Scientist: The chemical problem here is a mixed surface. The target, a bacterial N-acetyltransferase, offers a binder alanines, a methionine and aromatic rings, with acidic side chains close by. A binder has to cover the greasy part without wasting its charges. These are the two chains, each numbered from its first residue.
Target, N-acetyltransferase: MHIRPATDTDIPQLVEVWERGSLIAHDFIPASYWRGQREAMAEQYLPAAETYVIVGSDGESPAGFLSLMDSRVAALFVEPEAQGRGLGRELLRHAMTLRDSLDLQVYQKNETAVQFYKRQGFVVTDNCTDPNTGEAEYVMAWSQQASG
Starting minibinder, 65 residues: DREIIERAMEELRELARTEPERFSMAIQVRLRLSDGDYLLAAFPRRGELRFVLFNRDGKDRPPFQ

Co-folded model of the target and the binder:
Amino acid sequence: MHIRPATDTDIPQLVEVWERGSLIAHDFIPASYWRGQREAMAEQYLPAAETYVIVGSDGESPAGFLSLMDSRVAALFVEPEAQGRGLGRELLRHAMTLRDSLDLQVYQKNETAVQFYKRQGFVVTDNCTDPNTGEAEYVMAWSQQASG
Amino acid sequence: DREIIERAMEELRELARTEPERFSMAIQVRLRLSDGDYLLAAFPRRGELRFVLFNRDGKDRPPFQ
């Protein structure tokens, strides 16, 4: 497995990984919300983000991806069948080589993701609400200087 | 604020013309506007350079997470 920048030809697979991941991890939000965002993900959000994919030796089919908007980890998704292999950690560590600090928002009900980010050195810095879904979120942050 | 955005867009168009290899992923530029901080993203799509403007305080939320 290795990490490379995403290309336009990756976008359809990334939309599938994102939708599948969201339907599983965010089952407290109606599926119609995620399905309704597919076009915007493909045409607007993924192209506008700095996105990295993790691929096998064939280099063709992404097993996961991470998207950055400046210092924000806007997305981190791994194919369900590829989970449990540390691919999310590898993607996040790659982002850490590119930034002095990172921040993100994660639904409070997504307990698995919250614990994953805590293990990676993120700390909760605030609470907020996603205005599109009404669901409570944590704001979490990580920085290179926090080693002290 | 329009002048700041248009100047940034013009600079990104020139960069895309002279260094197109740098646009293999979107280029993102921070802009300080009168009502807050924004991120201007530029990326090629269907042979044209496109721009999207995001408010950095979280009001323009992609359905990521």
């Amino acid at each position: 497995m290795h990490i490379r920048p995403a290309t336009d030809t990756d976008i359809p697979q990334l939309v599938e990984v994102w939708e599948r991941g969201s339907l599983i991890a965010h089952d407290f939000i109606p599926a119609s919300y995620w399905r309704g965002q597919r076009e915007a993900m493909a045409e607007q959000y993924l192209p506008a983000a700095e996105t990295y994919v993790i691929v096998g030796s064939d280099g063709e089919s992404p097993a996961g991806f991470l998207s950055l908007m400046d210092s924000r980890v806007a997305a981190l998704f791994v194919e369900p069948e590829a989970q449990g292999r540390g691919l999310g950690r590898e993607l996040l560590r790659h982002a850490m080589t590119l930034r002095d600090s990172l921040d993100l928002q994660v639904y409070q009900k997504n307990e698995t993701a919250v614990q994953f980010y805590k293990r990676q050195g993120f700390v909760v810095t605030d609470n907020c609400t996603d205005p599109n879904t009404g669901e409570a979120e944590y704001v979490m942050a990580w920085s290179q200087q926090a080693s002290g | 604020d329009r002048e700041i955005i248009e100047r940034a867009m013009e600079e990104l168009r020139e960069l895309a013309r002279t260094e197109p290899e740098r646009f293999s992923m979107a280029i993102q530029v921070r802009l300080r506007l009168s009502d807050g901080d924004y991120l201007l993203a530029a990326f090629p799509r269907r042979g044209e350079l496109r721009f999207v403007l995001f408010n950095r305080d979280g009001k323009d939320r992609p359905p990521f997470q």

Colleague: Both the structures and the verdicts are computed: a model generates each interface and its effect on binding is predicted from that, with nothing measured. In the starting model, the binder's strands lie over the target's Y45, A48 and M69, with F43 and F54 supplying aromatic rings. Binder R30 and R56 pair with the target's D70, R45 with E43, and R61 with D130 and E137. The C-terminal tail, P62 to Q65, runs along the target's Y45, A74 and A75.

Scientist: Start in that tail, with F64Y. In the parent sequence, F64 sits against the target's M41, Y45, M69, A74 and A75. What does a hydroxyl do there?

Colleague: The predicted effect is neutral, so the parent sequence stays. Y64 keeps the target's A74 and A75, gives up M41, Y45 and M69, and reaches Q105. A likely reading is that the ring still covers some apolar surface while the hydroxyl tolerates a more polar neighbor.

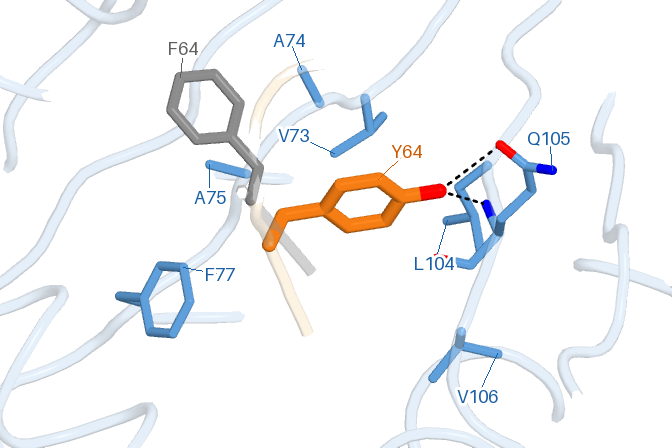
Close-up of F64Y, with the old side chain in gray, the new one in orange and target residues, including A74, A75 and Q105, in blue. The close-ups each come from a single predicted structure, whose polar contacts are dashed; the description keeps to bonds found in a majority of the models.

Scientist: Next, a triple variant: R30N, F43M and Q65K. R30 forms a salt bridge with the target's D70, F43 covers P47 and A48, and Q65 only grazes its surroundings, H26 and E137 among them.

Colleague: That one is computed to be unfavorable, and the parent sequence stays. The model settles on no dependable pose, so the new contacts can't be read. Losing the positive charge opposite D70 is a plausible contributor, but the three swaps can't be separated.

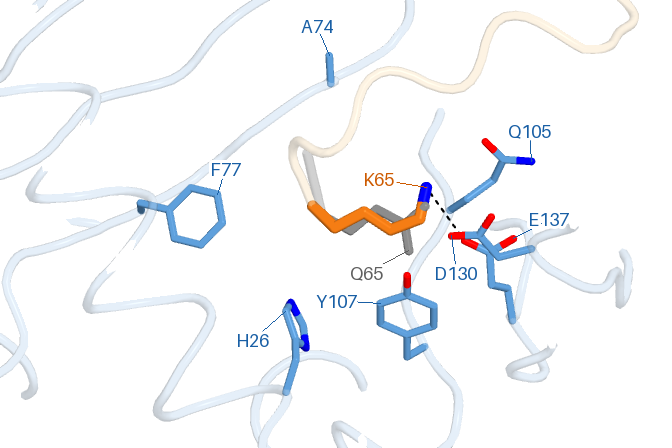
Close-up of Q65K, with the target's H26, A74, Q105, Y107 and E137 among the residues drawn.

Scientist: Now R2L, R61F and F64L together. R2 has no steady contact. R61 pairs with the target's D130 and E137 and lies against Q105 and P131. F64 is still on its apolar patch.

Colleague: The predicted effect is neutral again, and nothing is carried forward. The binder shifts. F61 takes over much of the old F64 surface, touching the target's M41, Y45, A49, M69, A74 and A75, while L64 moves to V73, A74, A75 and L104. Perhaps the added apolar contact offsets the lost salt bridges.

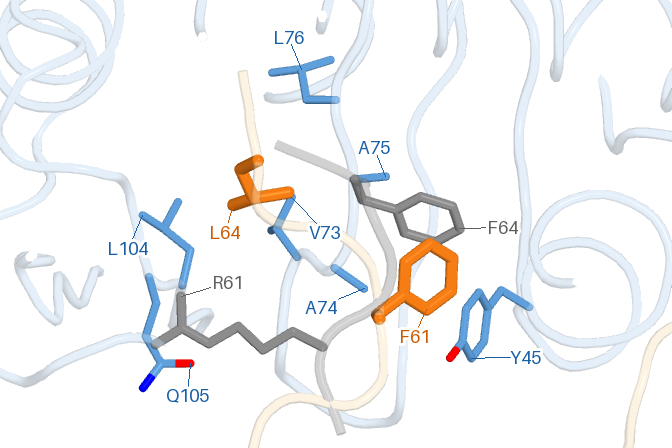
Close-up of F64L and R61F, the old binder laid onto the new pose, with the target's Y45, A74, A75 and L104 among the residues drawn.

Scientist: Keep F64L but pair it with F54H. F54, on the third strand, packs against the target's Y45, A48 and M69.

Colleague: This pair is computed to be unfavorable, so the parent sequence holds. H54 has no steady target contact, and L64 keeps only A74 and A75. Histidine is more polar than phenylalanine and probably suits this apolar patch less well, though F64L may share the blame.

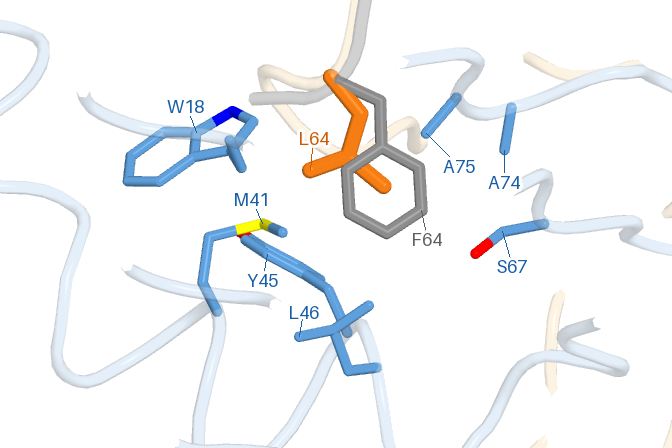
Close-up of F64L, with the target's M41, Y45, A74 and A75 among the residues drawn.

Scientist: A single swap, then: L39N. L39 is on the second strand, against the target's M69 and D70.

Colleague: The predicted effect is negative, and L39 stays. No trustworthy pose emerges, so there are no new contacts to describe. The simplest inference is that asparagine, being polar, is a poor partner for M69.

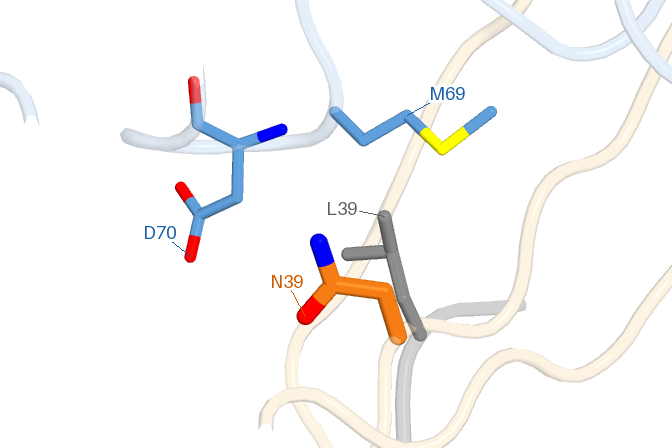
Close-up of L39N, with the target's M69 and D70 drawn.

Scientist: What about R30K with P63A? R30 holds the target's D70. P63 rests on Q37 and Y45, and its backbone hydrogen-bonds to W18.

Colleague: The prediction shows no real change, and the parent sequence is kept. K30 preserves the salt bridge with D70, as its positive charge would suggest. A63 loses the contacts P63 had and merely comes near the target's Y33. The pair as a whole is tolerated, which doesn't prove that each swap is harmless alone.

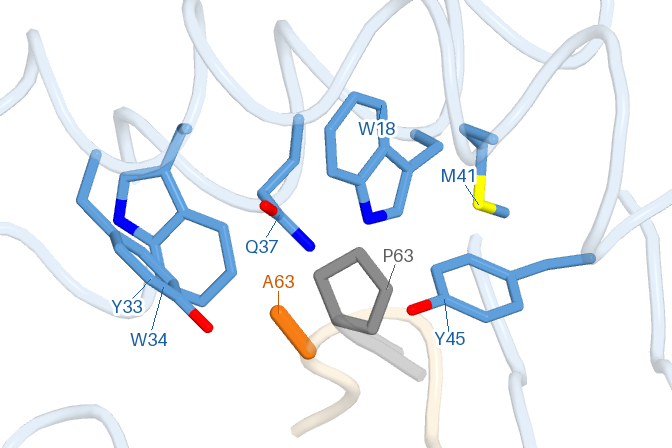
Close-up of P63A, with the target's W18, Y33, Q37 and Y45 among the residues drawn.

Scientist: Two loop positions next: R56F and F64P. R56 is a second arginine on the target's D70, and F64 still covers the apolar patch.

Colleague: The predicted effect is positive, so both swaps enter the parent sequence. F56 now lies against the target's R72, and P64 sits by Q105, Y107, D130 and E137. Nearby, K59 gains contacts with P131 and N132. R30 still answers D70, so the second arginine may have been dispensable. Which swap matters more is unresolved.

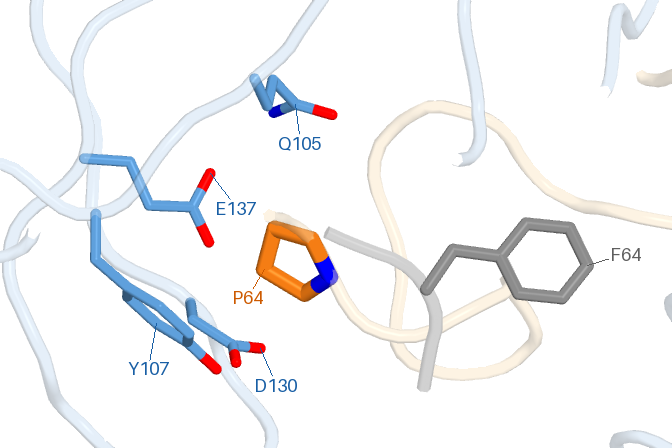
Close-up of F64P, the old binder laid onto the new pose, with the target's Q105, Y107, D130 and E137 drawn.

Scientist: Right beside F56 is D57, which has no steady contact with the target. The variant is D57R, a full charge reversal.

Colleague: It is computed to be favorable, and R57 joins the parent sequence. The new side chain forms a salt bridge with the target's D126 and packs against C128. The likely reason is charge: an arginine attracts D126, where an aspartate would repel it.

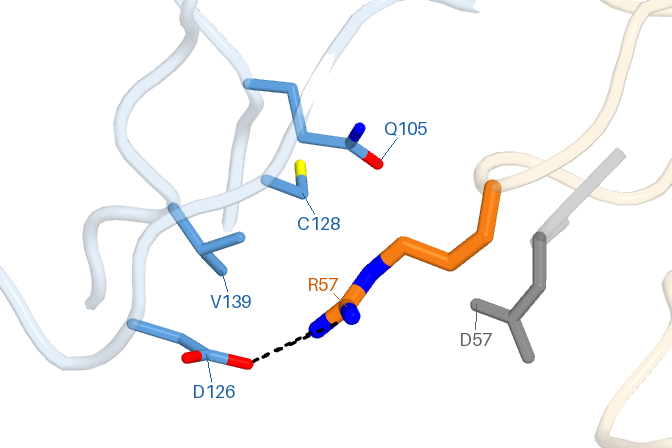
Close-up of D57R, with the target's Q105, D126, C128 and V139 drawn.

Scientist: Back to R61, now tested alone as R61W. In the current parent sequence it pairs with the target's D130 and E137, and its backbone hydrogen-bonds to Y45.

Colleague: The predicted effect is negative, so R61 remains. W61 turns to the target's Y45 and M69, and F56 loses its packing on M69 and R72. Tryptophan can't replace the charge that faced two acids, which probably costs more than its apolar contact returns.

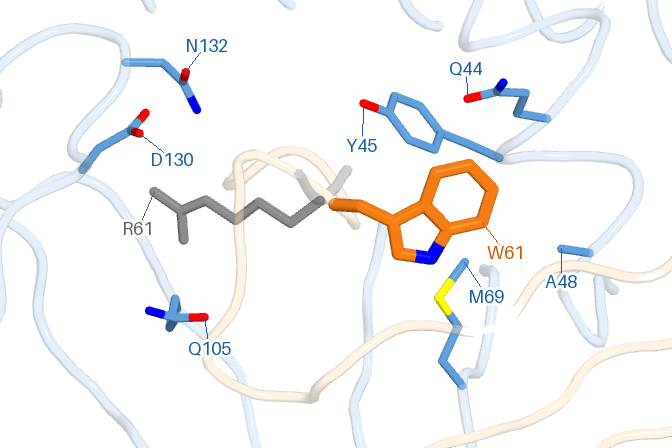
Close-up of R61W, with the target's Y45, M69 and D130 among the residues drawn.

Scientist: And the smaller ring, R61F, at the same place, giving up the same two salt bridges?

Colleague: Strongly unfavorable, by the prediction, and R61 stays. The pose shifts, with F61 settling among the target's Y45, A49, S67, A74 and A75. Those are plenty of contacts, yet the salt bridges to D130 and E137 are gone, and F56 loses M69 and its backbone hydrogen bond to Q105. The missing charge is again the likeliest cause.

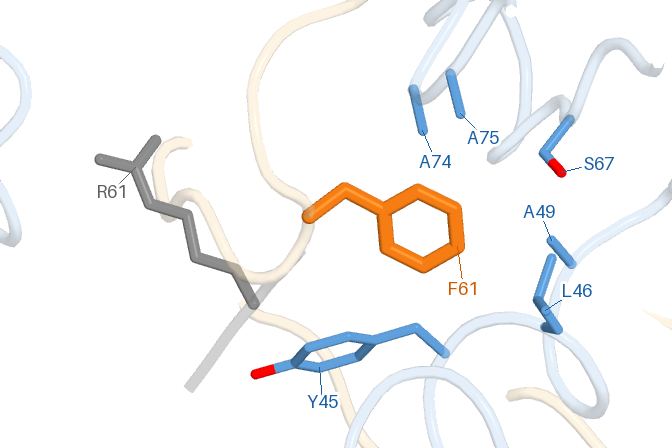
Close-up of R61F, the old binder laid onto the new pose, with the target's Y45, A49, S67, A74 and A75 among the residues drawn.

Scientist: Let's look at P64V. P64 touches the target's Q105, Y107, D130 and E137, and valine is similar in size but more flexible in its backbone.

Colleague: It is computed to be unfavorable, so P64 is retained. V64 swings to an apolar group on the target: V73, A75, L104, V106 and Y117. That looks attractive, but neighboring Q65 loses its backbone pairing with Q105, and so does F56. The disturbed backbone may outweigh the new packing, though the contacts don't settle it.

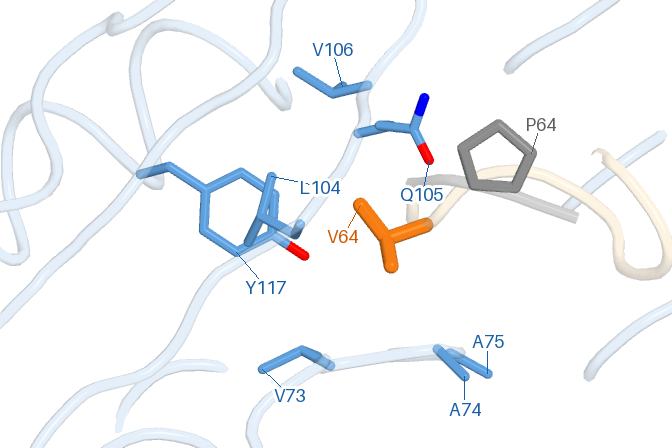
Close-up of P64V, the old binder laid onto the new pose, with the target's V73, A75, L104, V106 and Y117 among the residues drawn.

Scientist: Two residues earlier, P62Q. P62 packs against the target's Y45 and M69.

Colleague: The predicted effect is negative, and large; P62 stays. The pose shifts, and Q62 comes only loosely near the target's A74 and N132. A polar amide is probably a weak substitute for proline's apolar surface beside Y45 and M69.

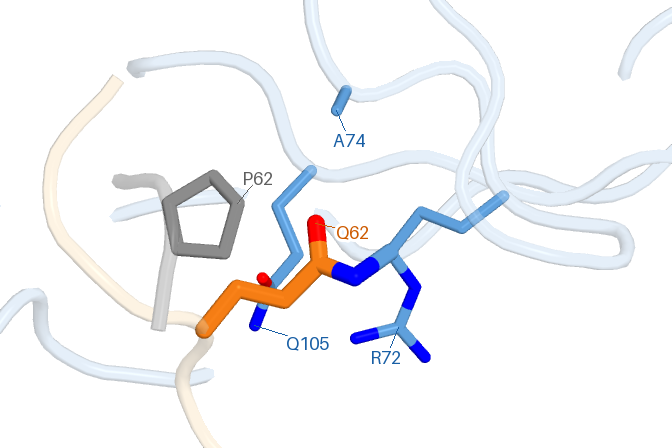
Close-up of P62Q, the old binder laid onto the new pose, with the target's R72, A74 and Q105 drawn.

Scientist: F54K puts a charge on the third strand, where F54 covers the target's Y45, A48 and M69.

Colleague: That is predicted to be heavily unfavorable, and F54 is kept. K54 still touches Y45 and M69 but loses A48, while F56 lets go of M69 and R72. An ammonium group is likely a poor fit for a mostly apolar patch.

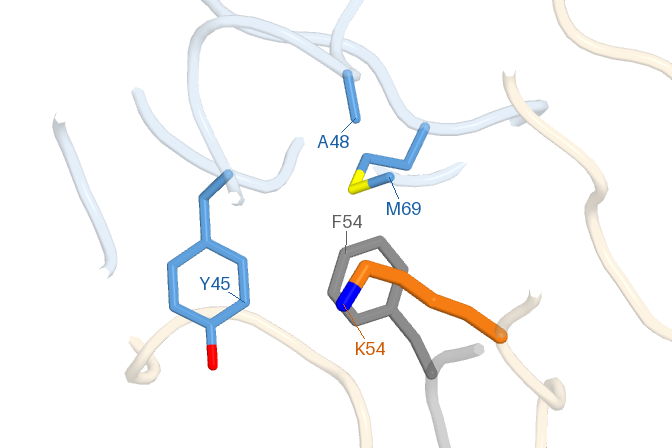
Close-up of F54K, with the target's Y45, A48 and M69 drawn.

Scientist: A26P, in the loop before the first strand. A26 touches just one target residue, A48.

Colleague: The predicted effect is positive, and P26 enters the parent sequence. It covers both A48 and A49 on the target, and the side chain of Q28 regains hydrogen bonds to the backbone of L68 and D70. Proline's larger apolar surface plausibly suits the two alanines.

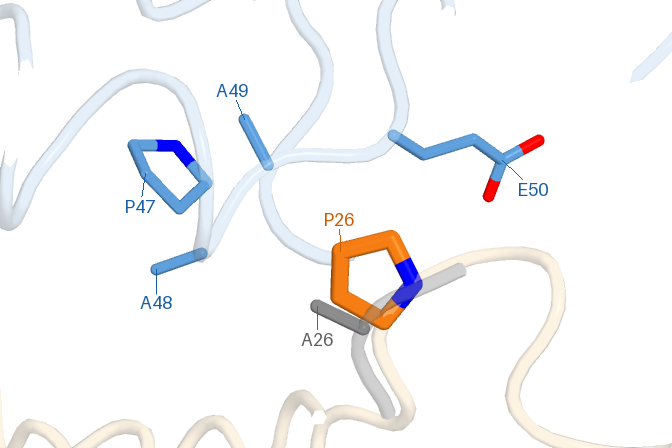
Close-up of A26P, with the target's P47, A48, A49 and E50 drawn.

Scientist: Now F56E with Q65V. F56 packs on the target's M69 and R72, and its backbone bonds to Q105. The side chain of Q65 hydrogen-bonds to Y117 and to the backbone of V73, and its backbone pairs with Q105 and Y107.

Colleague: The pair is computed to be very unfavorable, so neither swap is kept. E56 hardly meets R72, despite the opposite charges, and R57 loses D126. V65 gains apolar neighbors such as L104 but can't make the side-chain hydrogen bonds. Either loss could contribute.

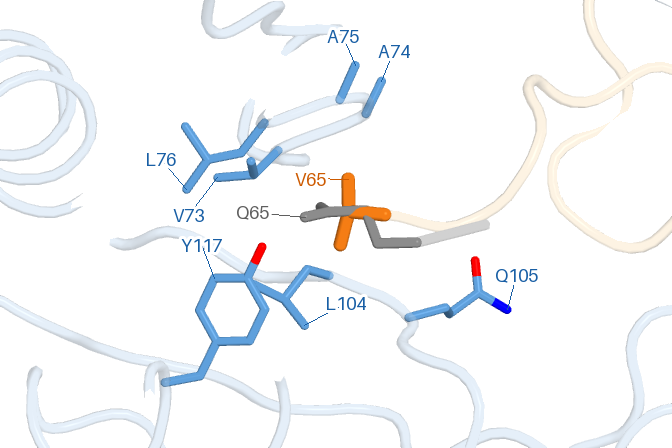
Close-up of Q65V, with the target's V73, A74, A75, L104, Q105 and Y117 among the residues drawn.

Scientist: Another pair: G58Y and Q65M. G58 only brushes the target's P131, and Q65 keeps the hydrogen bonds just described.

Colleague: Negative again in the prediction, and the parent sequence stands. Y58 packs on the target's Q105 and V139, and M65 on V73, A74, A75, L76 and F77. Even so, Q65's hydrogen bonds disappear, as does F56's packing on R72. Methionine can't replace an amide's hydrogen bonding, which may explain part of it.

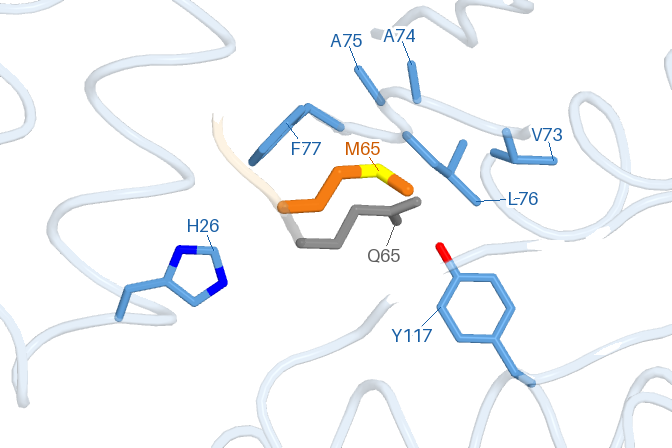
Close-up of Q65M, with the target's V73, A74, A75, L76 and F77 among the residues drawn.

Scientist: F56A would test that ring by itself. F56 still covers the target's M69 and R72.

Colleague: It is computed to be unfavorable, and F56 stays. A56 has only faint contact with R72 and Q105, and R57 drops its salt bridge with D126. The small methyl group probably leaves surface uncovered that the aromatic ring had filled.

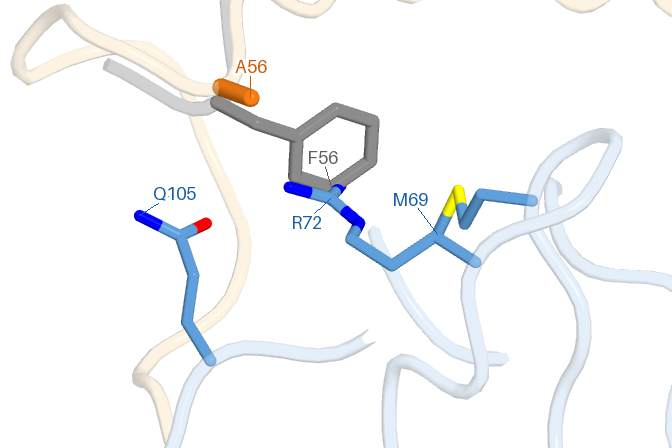
Close-up of F56A, with the target's M69, R72 and Q105 drawn.

Scientist: A triple next: F43T, R61A and P63L. F43 packs on the target's P47 and A48, R61 pairs with D130 and E137, and P63 lies against W34, Q37 and Y45.

Colleague: The predicted effect is sharply negative, so all three original residues remain. No reliable pose forms, leaving no new contacts to interpret. R61A removes a charge facing two acids, and F43T removes an aromatic ring, but their shares can't be divided.

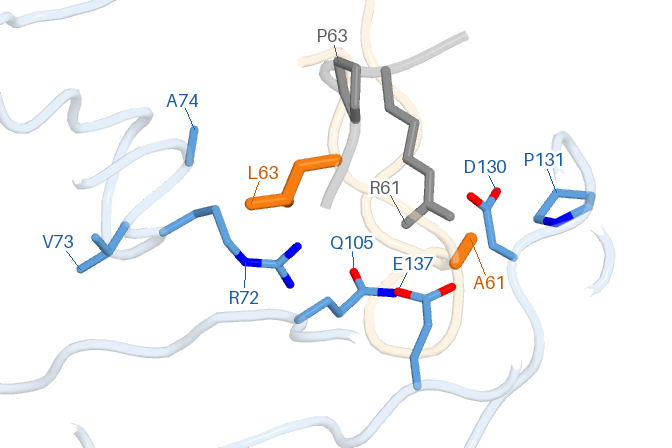
Close-up of P63L and R61A, the variant laid onto the earlier design's pose, with the target's Q105, D130, P131 and E137 among the residues drawn.

Scientist: And F54V, D60N and Q65N together? F54 covers the target's Y45, A48 and M69, D60 has no steady contact, and Q65 is still hydrogen-bonded.

Colleague: This variant is computed to be favorable, and all three swaps are carried forward. V54 keeps only Y45, but neighboring V52 now packs on Y45 and A48. N60 just grazes Y45. The side chain of N65 hydrogen-bonds to the backbone of the target's V73 and L76, while its own backbone bonds to H26, Q105 and Y107. Keeping an amide at 65 likely helps preserve that network, though no single swap can take the credit.

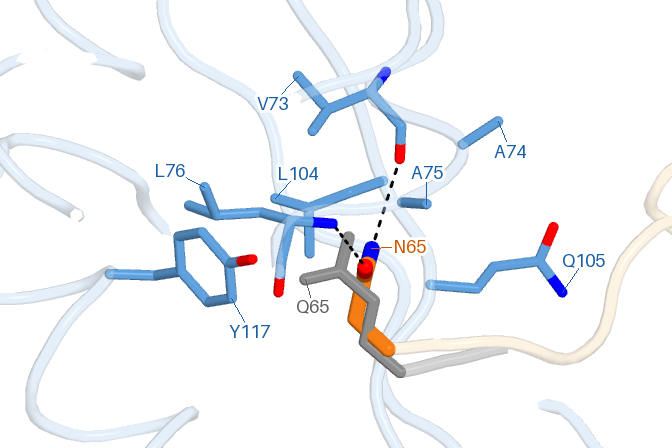
Close-up of Q65N, with the target's V73, A75, L76, Q105 and Y117 among the residues drawn.

Scientist: So where does the parent sequence end up?

Colleague: This last variant is the overall best, and its predicted improvement over the start is large. It carries A26P, F54V, R56F, D57R, D60N, F64P and Q65N.
Final binder: DREIIERAMEELRELARTEPERFSMPIQVRLRLSDGDYLLAAFPRRGELRFVLVNFRGKNRPPPN

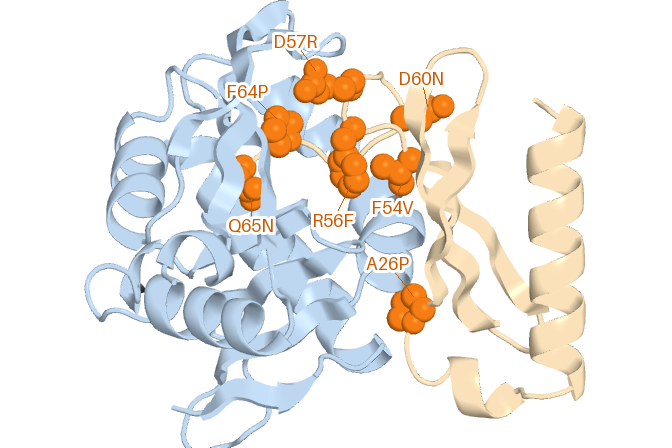
The whole final complex, with the target in pale blue, the binder in pale orange and the side chains that differ from the start as orange spheres.

Scientist: What, then, does this target want from a binder?

Colleague: The predictions favor apolar side chains over the target's Y45, A48 and M69. L39 and P62 each lose out to a polar amide, and P26 does better than alanine. Position 54 also seems to want an apolar residue: lysine is strongly disfavored, histidine fails in a pair, and valine succeeds within a triple. F43 is less certain, since its replacements appear only in losing triples.

Positive charge belongs opposite the acids. R57 meets D126, and R61 meets D130 and E137; in the later designs, neither tryptophan nor phenylalanine replaces R61 well. Phenylalanine there is neutral only alongside other swaps in the starting design. At 30, lysine keeps the bridge to D70 in a neutral pair, so the charge may matter more than the exact residue.

F56 should stay aromatic, since alanine is unfavorable. In the tail, proline at 64 is preferred to valine, and an amide at 65 looks better than lysine, valine or methionine, although 65 is never tested alone. P63 remains unclear: alanine is tolerated in one pair, and leucine appears only in a failed triple.

What to avoid is a polar or charged side chain on the apolar patch, or a greasy one that costs a salt bridge or the tail's hydrogen bonds. Extra apolar contacts alone don't guarantee a better prediction, and whether any of these designs truly binds is still unknown.